The target is a DUF1993 domain-containing protein from Sordariales.

Target sequence: MTTPVNAYDIGIATPLRGLLSLQNILAKAAAHPSAATLAMAKLHGCEDMKPFAFHVQSCVSIARGTPDRLVPATQPVETEQAGVDLDEENVTLEKLGVLVQGVVGLLQGVREGEMEGAEGKRVVLRYGGEHTFVWQGRGYILGYGLPNFMFHLCMAYSILRSQGVDVGKMDYIGPFMDGMTVQE

Starting minibinder sequence: MSEELFRELRSLVDELKELFKKNIRKHNAEFSEKDLKQALQSSFLHAMRKELAEADSEEEKEEIREEYEELVDDYAEQMMEIQKELKEEMAS

Predicted starting complex, target first:
Amino acid sequence: MTTPVNAYDIGIATPLRGLLSLQNILAKAAAHPSAATLAMAKLHGCEDMKPFAFHVQSCVSIARGTPDRLVPATQPVETEQAGVDLDEENVTLEKLGVLVQGVVGLLQGVREGEMEGAEGKRVVLRYGGEHTFVWQGRGYILGYGLPNFMFHLCMAYSILRSQGVDVGKMDYIGPFMDGMTVQE
Amino acid sequence: MSEELFRELRSLVDELKELFKKNIRKHNAEFSEKDLKQALQSSFLHAMRKELAEADSEEEKEEIREEYEELVDDYAEQMMEIQKELKEEMAS
């Protein structure tokens, strides 16, 4: 007997697996001979896109955003999208890793029962001071939080790959596959 | 703060400390107190929210926030001391 997919599965458990994937990616970056330059590396040919560190910090910010808005202890009335404040002169892979671990701890602490009812919870988000977005919790997760998190995660992966770091598909997908069984 | 919750927080800090020490030893990383407080604040955020949800007054909520701020400050100081000791050990 299977249970339905719920807000915990898509809003907490899935981003948590993505953060574990990000930890694999960071470990590979730290082992690379050019590690000292990777935090601020950009995707080749895309000068208008943000560097690796921005994408890592975006993953962190977005992953935190779901429990901020959907855990029952908080009542969202209206929230703003927090920007990433990148300290370009001081950011390192090691500092990014510690930041990621902090949010891994946050998500590990959320119990499935604490998300009960979150699918229907009203979420209000101000964007740029001029727009107000309103969702139900399911719509917030599926239409904003999760796709935005995955975008930044894949960008982080791709930037490292483009720099010659030995990241592979299993470094990325492995944590998502946890709990898979193989049948003959 | 319940005993279970405190034990959970200690477990989270232990994991953070292990990564922190590894980065110092393997990569000669250097962390500011600000870096450590940010990570600790994230780690403790869920526990703090659970206690705030059960608070009956704004005064009690402020006491809870102060308790967690103090806890963050205490662990950050411990980790800064650990970093100092590791750096001295590595320099000898």
């Amino acid at each position: 007997m299977t249970t339905p997919v719920n807000a915990y599965d898509i809003g907490i458990a899935t981003p948590l697996r993505g953060l574990l994937s990000l930890q694999n990616i960071l470990a590979k970056a730290a082992a690379h001979p050019s590690a000292a330059t990777l935090a601020m590396a950009k995707l080749h040919g895309c000068e208008d896109m943000k560097p690796f560190a921005f994408h890592v910090q975006s993953c962190v910010s977005i992953a935190r955003g779901t429990p901020d808005r959907l855990v029952p202890a908080t009542q969202p009335v209206e929230t703003e999208q927090a920007g990433v404040d990148l300290d370009e002169e001081n950011v390192t892979l090691e500092k990014l890793g510690v930041l990621v671990q902090g949010v891994v701890g946050l998500l590990q602490g959320v119990r499935e029962g604490e998300m009960e009812g979150a699918e229907g919870k009203r979420v209000v988000l101000r964007y740029g001071g001029e727009h107000t977005f309103v969702w139900q919790g399911r719509g917030y997760i599926l239409g904003y939080g999760l796709p935005n998190f995955m975008f930044h995660l894949c960008m982080a992966y791709s930037i490292l790959r483009s720099q010659g770091v030995d990241v592979g598909k299993m470094d990325y997908i492995g944590p998502f596959m946890d709990g898979m069984t193989v049948q003959e | 703060m319940s005993e279970e919750l405190f034990r959970e927080l200690r477990s989270l800090v232990d994991e953070l400390k292990e990564l922190f020490k590894k980065n110092i030893r393997k990569h000669n990383a250097e962390f500011s107190e600000k870096d450590l407080k940010q990570a600790l604040q994230s780690s403790f955020l869920h526990a703090m929210r659970k206690e705030l949800a059960e608070a009956d007054s704004e005064e009690e909520k402020e006491e809870i926030r102060e308790e967690y701020e103090e806890l963050v400050d205490d662990y950050a100081e411990q980790m800064m001391e650990i970093q100092k000791e590791l750096k001295e050990e590595m320099a000898s």

All structures and effects here come from comparing computed predictions, not from measurement.

Q: Binder Asp35 forms a salt bridge with target Lys95, while His46 rests on target Gly109 and Val110 and hydrogen-bonds to Glu114 and the Gly109 backbone. What does p.Asp35Phe + p.His46Phe do?

A: It is expected to reduce affinity sharply, and the starting design remains the running best. No reliable binding pose emerges. Phenylalanine cannot make these polar interactions, so either loss could be responsible.

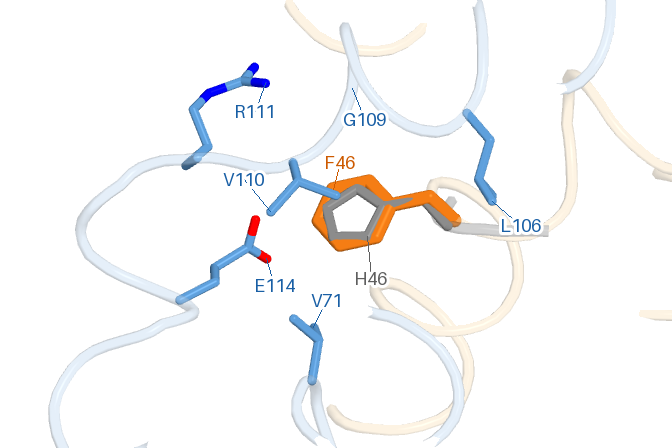
p.His46Phe (old side chain gray, new orange) near target Gly109, Val110 and Glu114 (blue). In every panel, a dashed line is a polar contact in that particular model; the description keeps to bonds found in a majority of the models.

Q: Binder Asn23 touches target Glu94, His27 touches target Ala30 and Glu94, and Leu45 lies against target Arg64 and Leu106. How does p.Asn23Glu + p.His27Phe + p.Leu45Ser fare?

A: This mutant ranks far lower and is dropped. Its placement is uncertain, but an acid near target Glu94 and lost packing at position 45 are plausible causes.

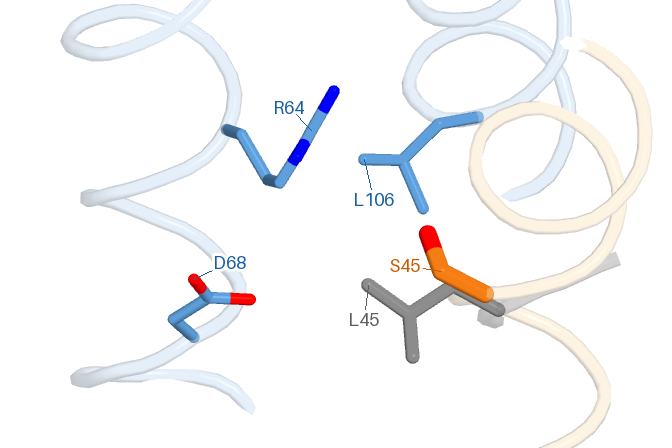
p.Leu45Ser, overlaid on the earlier pose, with target Arg64, Asp68 and Leu106.

Q: Binder Glu15 hydrogen-bonds to target Gln101, and Leu45 contacts target Arg64 and Leu106. What follows from p.Glu15Gln + p.Leu45Glu?

A: It is a far better predicted binder and becomes the running best. Gln15 hydrogen-bonds to target Gln108. Glu45 still touches target Leu106 and forms a salt bridge with Arg64, despite the like charge of Asp68 nearby. Binder Lys50 gains a salt bridge to target Glu114, while His46 loses its bond to the target Gly109 backbone. The new charge pairs probably outweigh the costs, though neither mutation is tested alone.

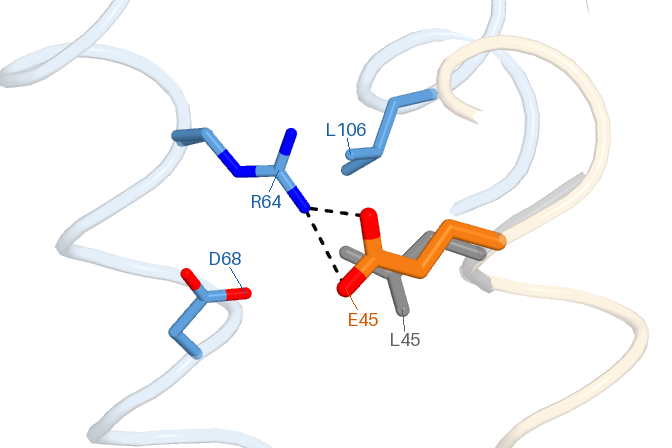
p.Leu45Glu beside target Arg64, Asp68 and Leu106.

Q: Binder Arg10 has no lasting contact with the target, and Ser43 shares a backbone hydrogen bond with target Gly102. What is the effect of p.Arg10Glu + p.Ser43Thr?

A: The pair is expected to help, and both are kept. Glu10 also lacks a steady partner, and Thr43 only grazes target Gly102, Gly105 and Leu106. The contacts do not explain the gain.

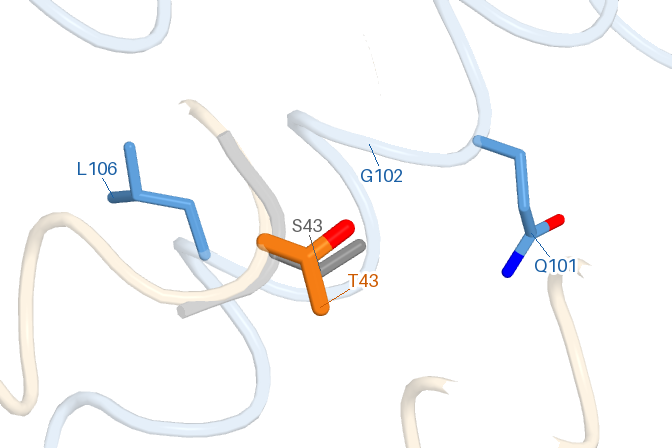
p.Ser43Thr near target Gln101, Gly102 and Leu106.

Q: Leu19, in the binder's first helix, sits on target Val98 and Gln101, and Gln38, in the second, touches target Leu99. Where does p.Leu19Pro + p.Gln38Asn rank?

A: It ranks far lower, so neither is kept. Pro19 reaches only target Gln101, Asn38 has no steady partner, and binder Glu8 loses its salt bridge with target Arg111. Proline may distort the helix, besides covering less of target Val98.

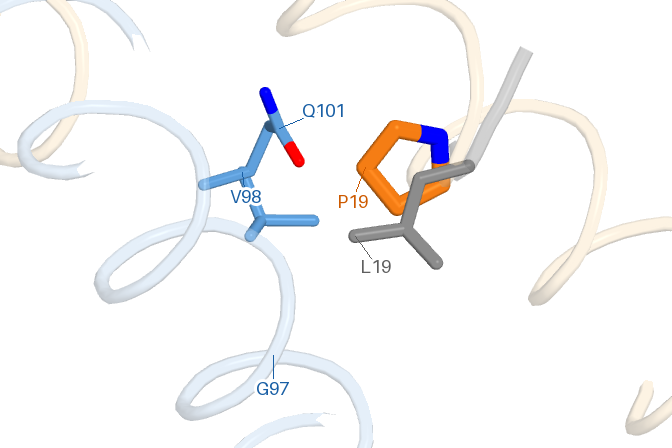
p.Leu19Pro with target Gly97, Val98 and Gln101.

Q: Binder Asp35 and Lys50 form salt bridges with target Lys95 and Glu114, respectively. What happens with p.Asp35Met + p.Lys50Leu?

A: The mutant is expected to hurt badly and is discarded. The prediction settles on no clear pose, perhaps because two charge pairs disappear at once.

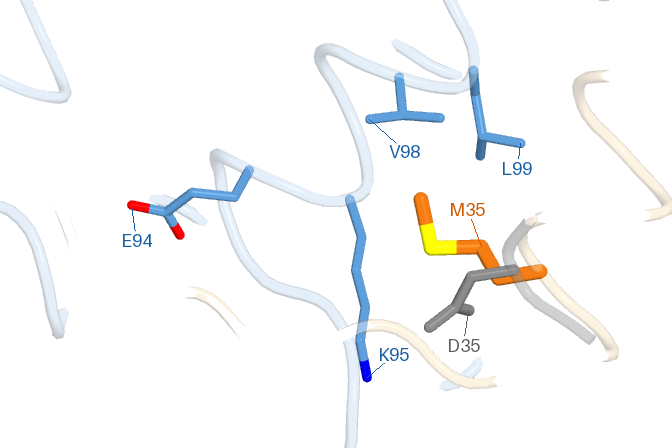
p.Asp35Met near target Glu94, Lys95, Val98 and Leu99.

Q: Binder His27 leans on target Ala30 and Glu94, and Asp35 pairs with target Lys95. How does p.His27Arg + p.Asp35Gln compare?

A: It is a much poorer predicted binder, and the running best stands. No dependable pose is found. Glutamine is polar but uncharged, and arginine may fit poorly in place of the histidine ring.

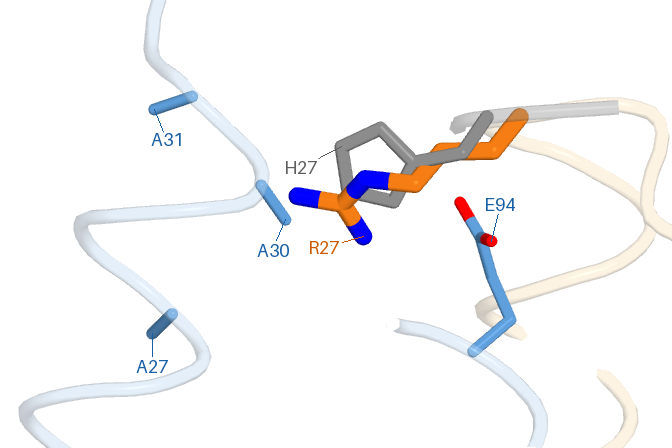
p.His27Arg beside target Ala30, Ala31 and Glu94.

Q: Binder Leu12 touches target Gly105 and Gln108, and Ala39 touches target Val98. What does p.Leu12Tyr + p.Ala39Leu do?

A: It is expected to reduce affinity greatly and is set aside. The binder cannot be placed with confidence. Both side chains grow, so one may crowd the interface, but this mutant cannot show which.

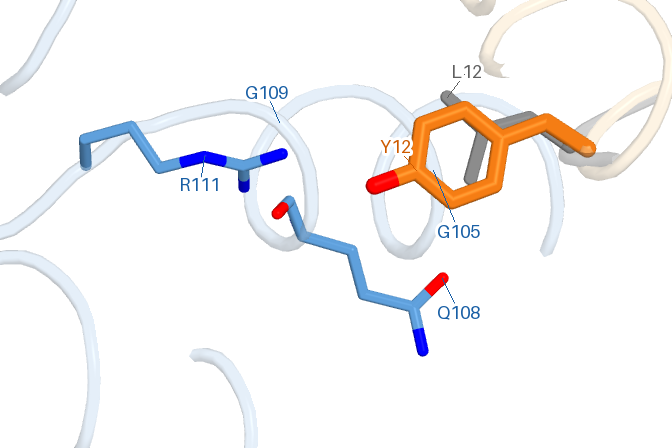
p.Leu12Tyr, overlaid on the earlier pose, with target Gly105, Gln108 and Gly109.

Q: Ala29, in a binder loop, touches target Glu94. Binder Glu45 lies on target Leu106 near Asp68, though its bridge to Arg64 is not seen in the running best's model. How does p.Ala29His + p.Glu45Ser fare?

A: It ranks far lower and is dropped. His29 hydrogen-bonds to target Thr92 and touches Glu94 and Lys95, Ser45 hydrogen-bonds to target Arg64, and binder His27 leaves target Ala30. The new bonds may not make up for the charge and packing lost at position 45.

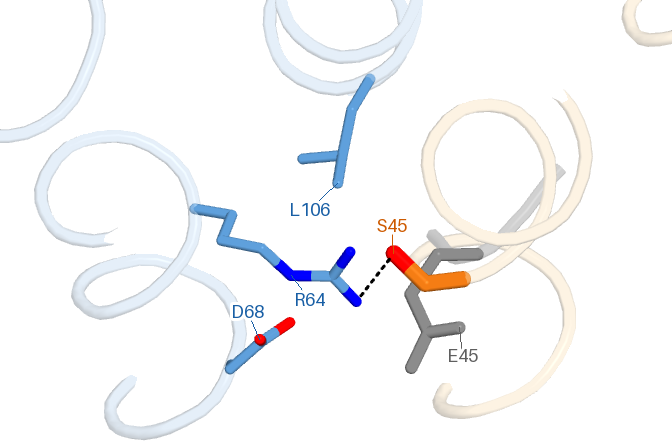
p.Glu45Ser with target Arg64, Asp68 and Leu106.

Q: Binder Phe20 just brushes target Val98, and Asp35 bridges to target Lys95. What comes of p.Phe20Asn + p.Asp35Ser?

A: The result is a far poorer predicted binder, which is not kept. Its pose is unresolved. Serine gives up the salt bridge, and removing the phenyl ring might also loosen the binder's own fold.

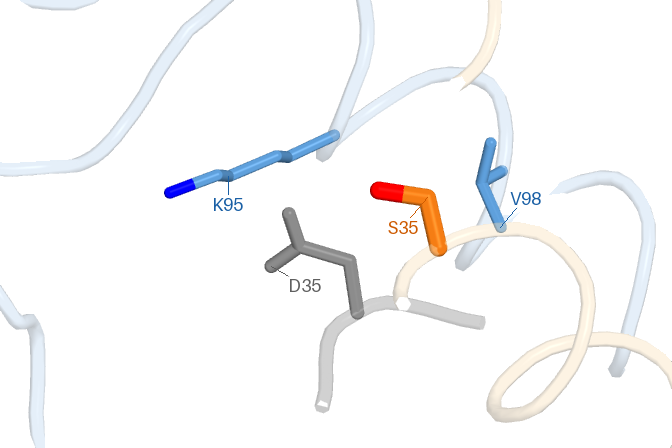
p.Asp35Ser near target Lys95 and Val98.

Q: Binder Leu12 contacts target Gly105 and Gln108, Gln15 grazes target Gln101 and Gln108, and Ser42 touches target Gly102 and hydrogen-bonds to Arg64. What about p.Leu12Tyr + p.Gln15Arg + p.Ser42Ile?

A: Together they are expected to enhance affinity, and this mutant becomes the running best. Tyr12 covers target Gly105, Gln108 and Gly109, hydrogen-bonding to the backbones of the latter two. Ile42 nestles against target Arg64, Gly102 and Val103, while Arg15 hardly reaches target Gln101. The target's glycines probably leave room for larger side chains, although the credit cannot be divided. Since tyrosine fits here, p.Ala39Leu becomes the likelier culprit in the earlier Tyr12 mutant.

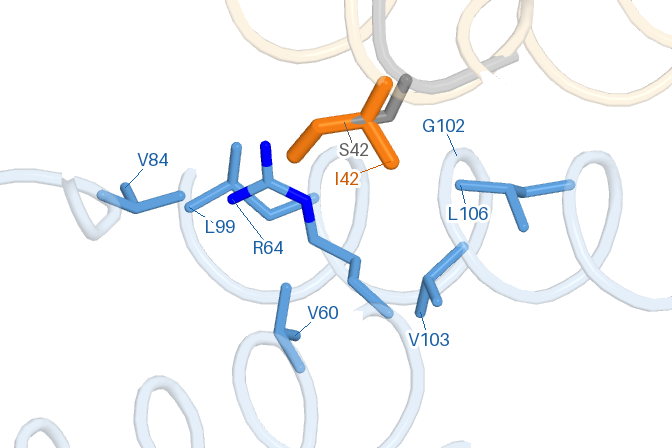
p.Ser42Ile among target Arg64, Leu99, Gly102, Val103 and Leu106.

Q: Binder Tyr12 lies across target Gly105, Gln108 and Gly109, and loop residue Phe31 rests on target Glu94, Lys95 and Val98. Where does p.Tyr12Met + p.Phe31Tyr rank?

A: It ranks about level, so the running best is unchanged. Met12 touches only target Gly105, while Tyr31 keeps the ring's contacts and adds a hydrogen bond to the target Glu94 backbone. A loss and a gain may cancel, or neither may matter much.

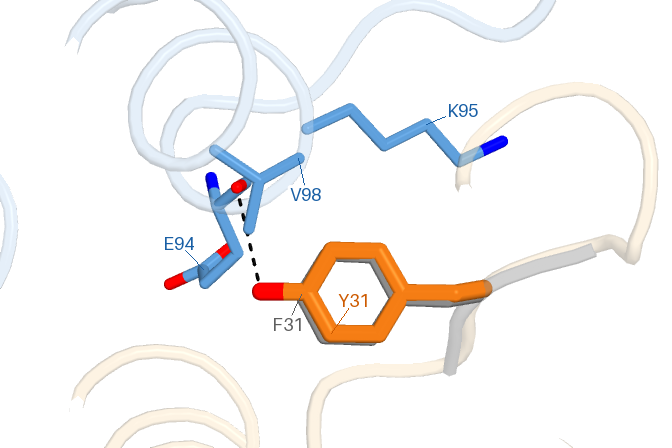
p.Phe31Tyr beside target Glu94, Lys95 and Val98.

Q: Binder Leu19 covers target Gly97, Val98 and Gln101, while Asp35 and Lys50 pair with target Lys95 and Glu114. What does p.Leu19Lys + p.Asp35Asn + p.Lys50Glu do?

A: It is expected to hurt severely and is discarded. No trustworthy pose appears. Any of the three could contribute: Lys19 brings charge to a nonpolar contact, Asn35 removes a charge pair, and Glu50 would face another acid.

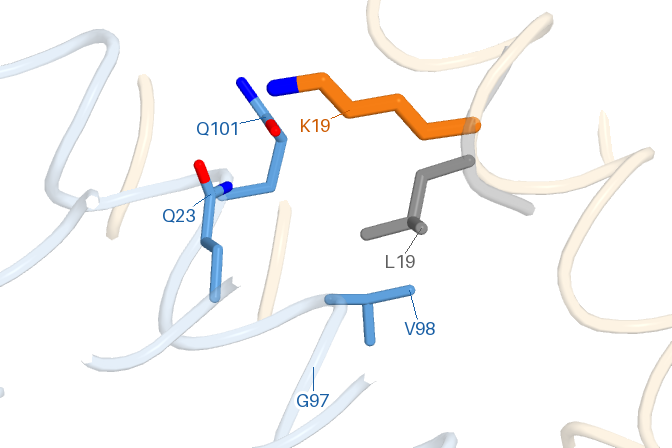
p.Leu19Lys, overlaid on the earlier pose, with target Gly97, Val98 and Gln101.

Q: Binder Ala39 touches target Val98, and Ile42 meets target Arg64, Gly102 and Val103. How does p.Ala39Ile + p.Ile42Tyr compare?

A: It ranks far below the running best, which stays. Ile39 contacts target Leu86, Val98 and Leu99, and Tyr42 extends to target Val84 and Leu99 and hydrogen-bonds to the Ser61 backbone. However, binder Tyr12 loses its bonds to the target backbone. Extra bulk on the second helix may shift the first, so more local contact need not improve the whole interface.

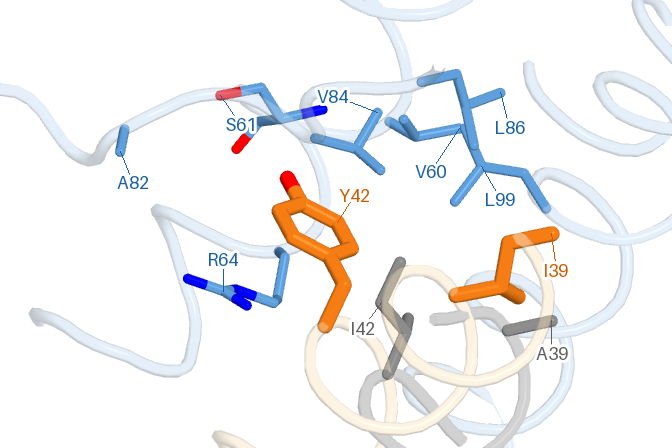
p.Ala39Ile + p.Ile42Tyr among target Ser61, Arg64, Val84, Leu86 and Leu99.

Q: Binder Glu45 bridges to target Arg64 and touches Leu106 near Asp68, and binder Ala53 touches target Thr74. What is the effect of p.Glu45Asn + p.Ala53Leu?

A: This is a much poorer predicted binder and is not kept. Asn45 makes no lasting contact, and Leu53 meets target Pro72 instead. Binder His46 loses its contacts with target Val110 and Glu114, and Tyr12 its bond to the target Gln108 backbone. The missing salt bridge, the added bulk or both may unsettle the fit.

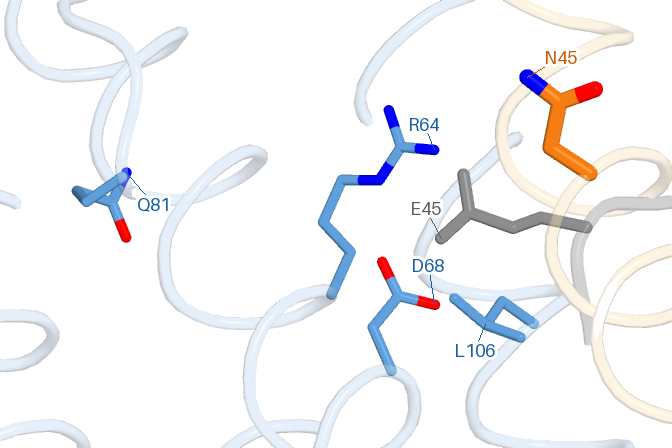
p.Glu45Asn near target Arg64, Asp68, Gln81 and Leu106.

The best design overall is: MSEELFRELESYVDRLKELFKKNIRKHNAEFSEKDLKQALQITFEHAMRKELAEADSEEEKEEIREEYEELVDDYAEQMMEIQKELKEEMAS

It carries p.Arg10Glu + p.Leu12Tyr + p.Glu15Arg + p.Ser42Ile + p.Ser43Thr + p.Leu45Glu, ranks far higher than the start, and has a confidently predicted interface.

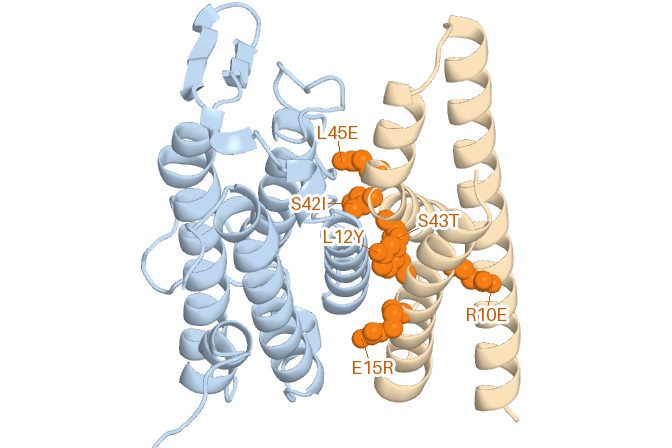
The final complex, with the target pale blue, the binder pale orange and side chains that differ from the start as orange spheres.

The predictions favor a binder that covers the target helix running from Glu94 to Gly109. On the binder, that means nonpolar Leu16 and Leu19, an aromatic ring at 31 and a small Ala39, all around target Val98. Isoleucine at 42 and tyrosine at 12 suit the target's glycines, although Met12 ranks similarly when paired with Tyr31.

Around this patch, the predictions favor complementary charges: binder Glu8, Asp35, Glu45, Arg49 and Lys50 opposite target Arg111, Lys95, Arg64, Asp68 and Glu114, respectively, with binder His46 also hydrogen-bonding to target Glu114.

They disfavor replacing Asp35, His27, His46 or Lys50 with the residues tried, serine or asparagine at 45, proline or lysine at 19, and added bulk at 39, including alongside Tyr42. Each of these came with other mutations, so the individual preferences are inferences. The most consistent concerns Asp35, since every mutant lacking it ranks far lower and has no reliable pose.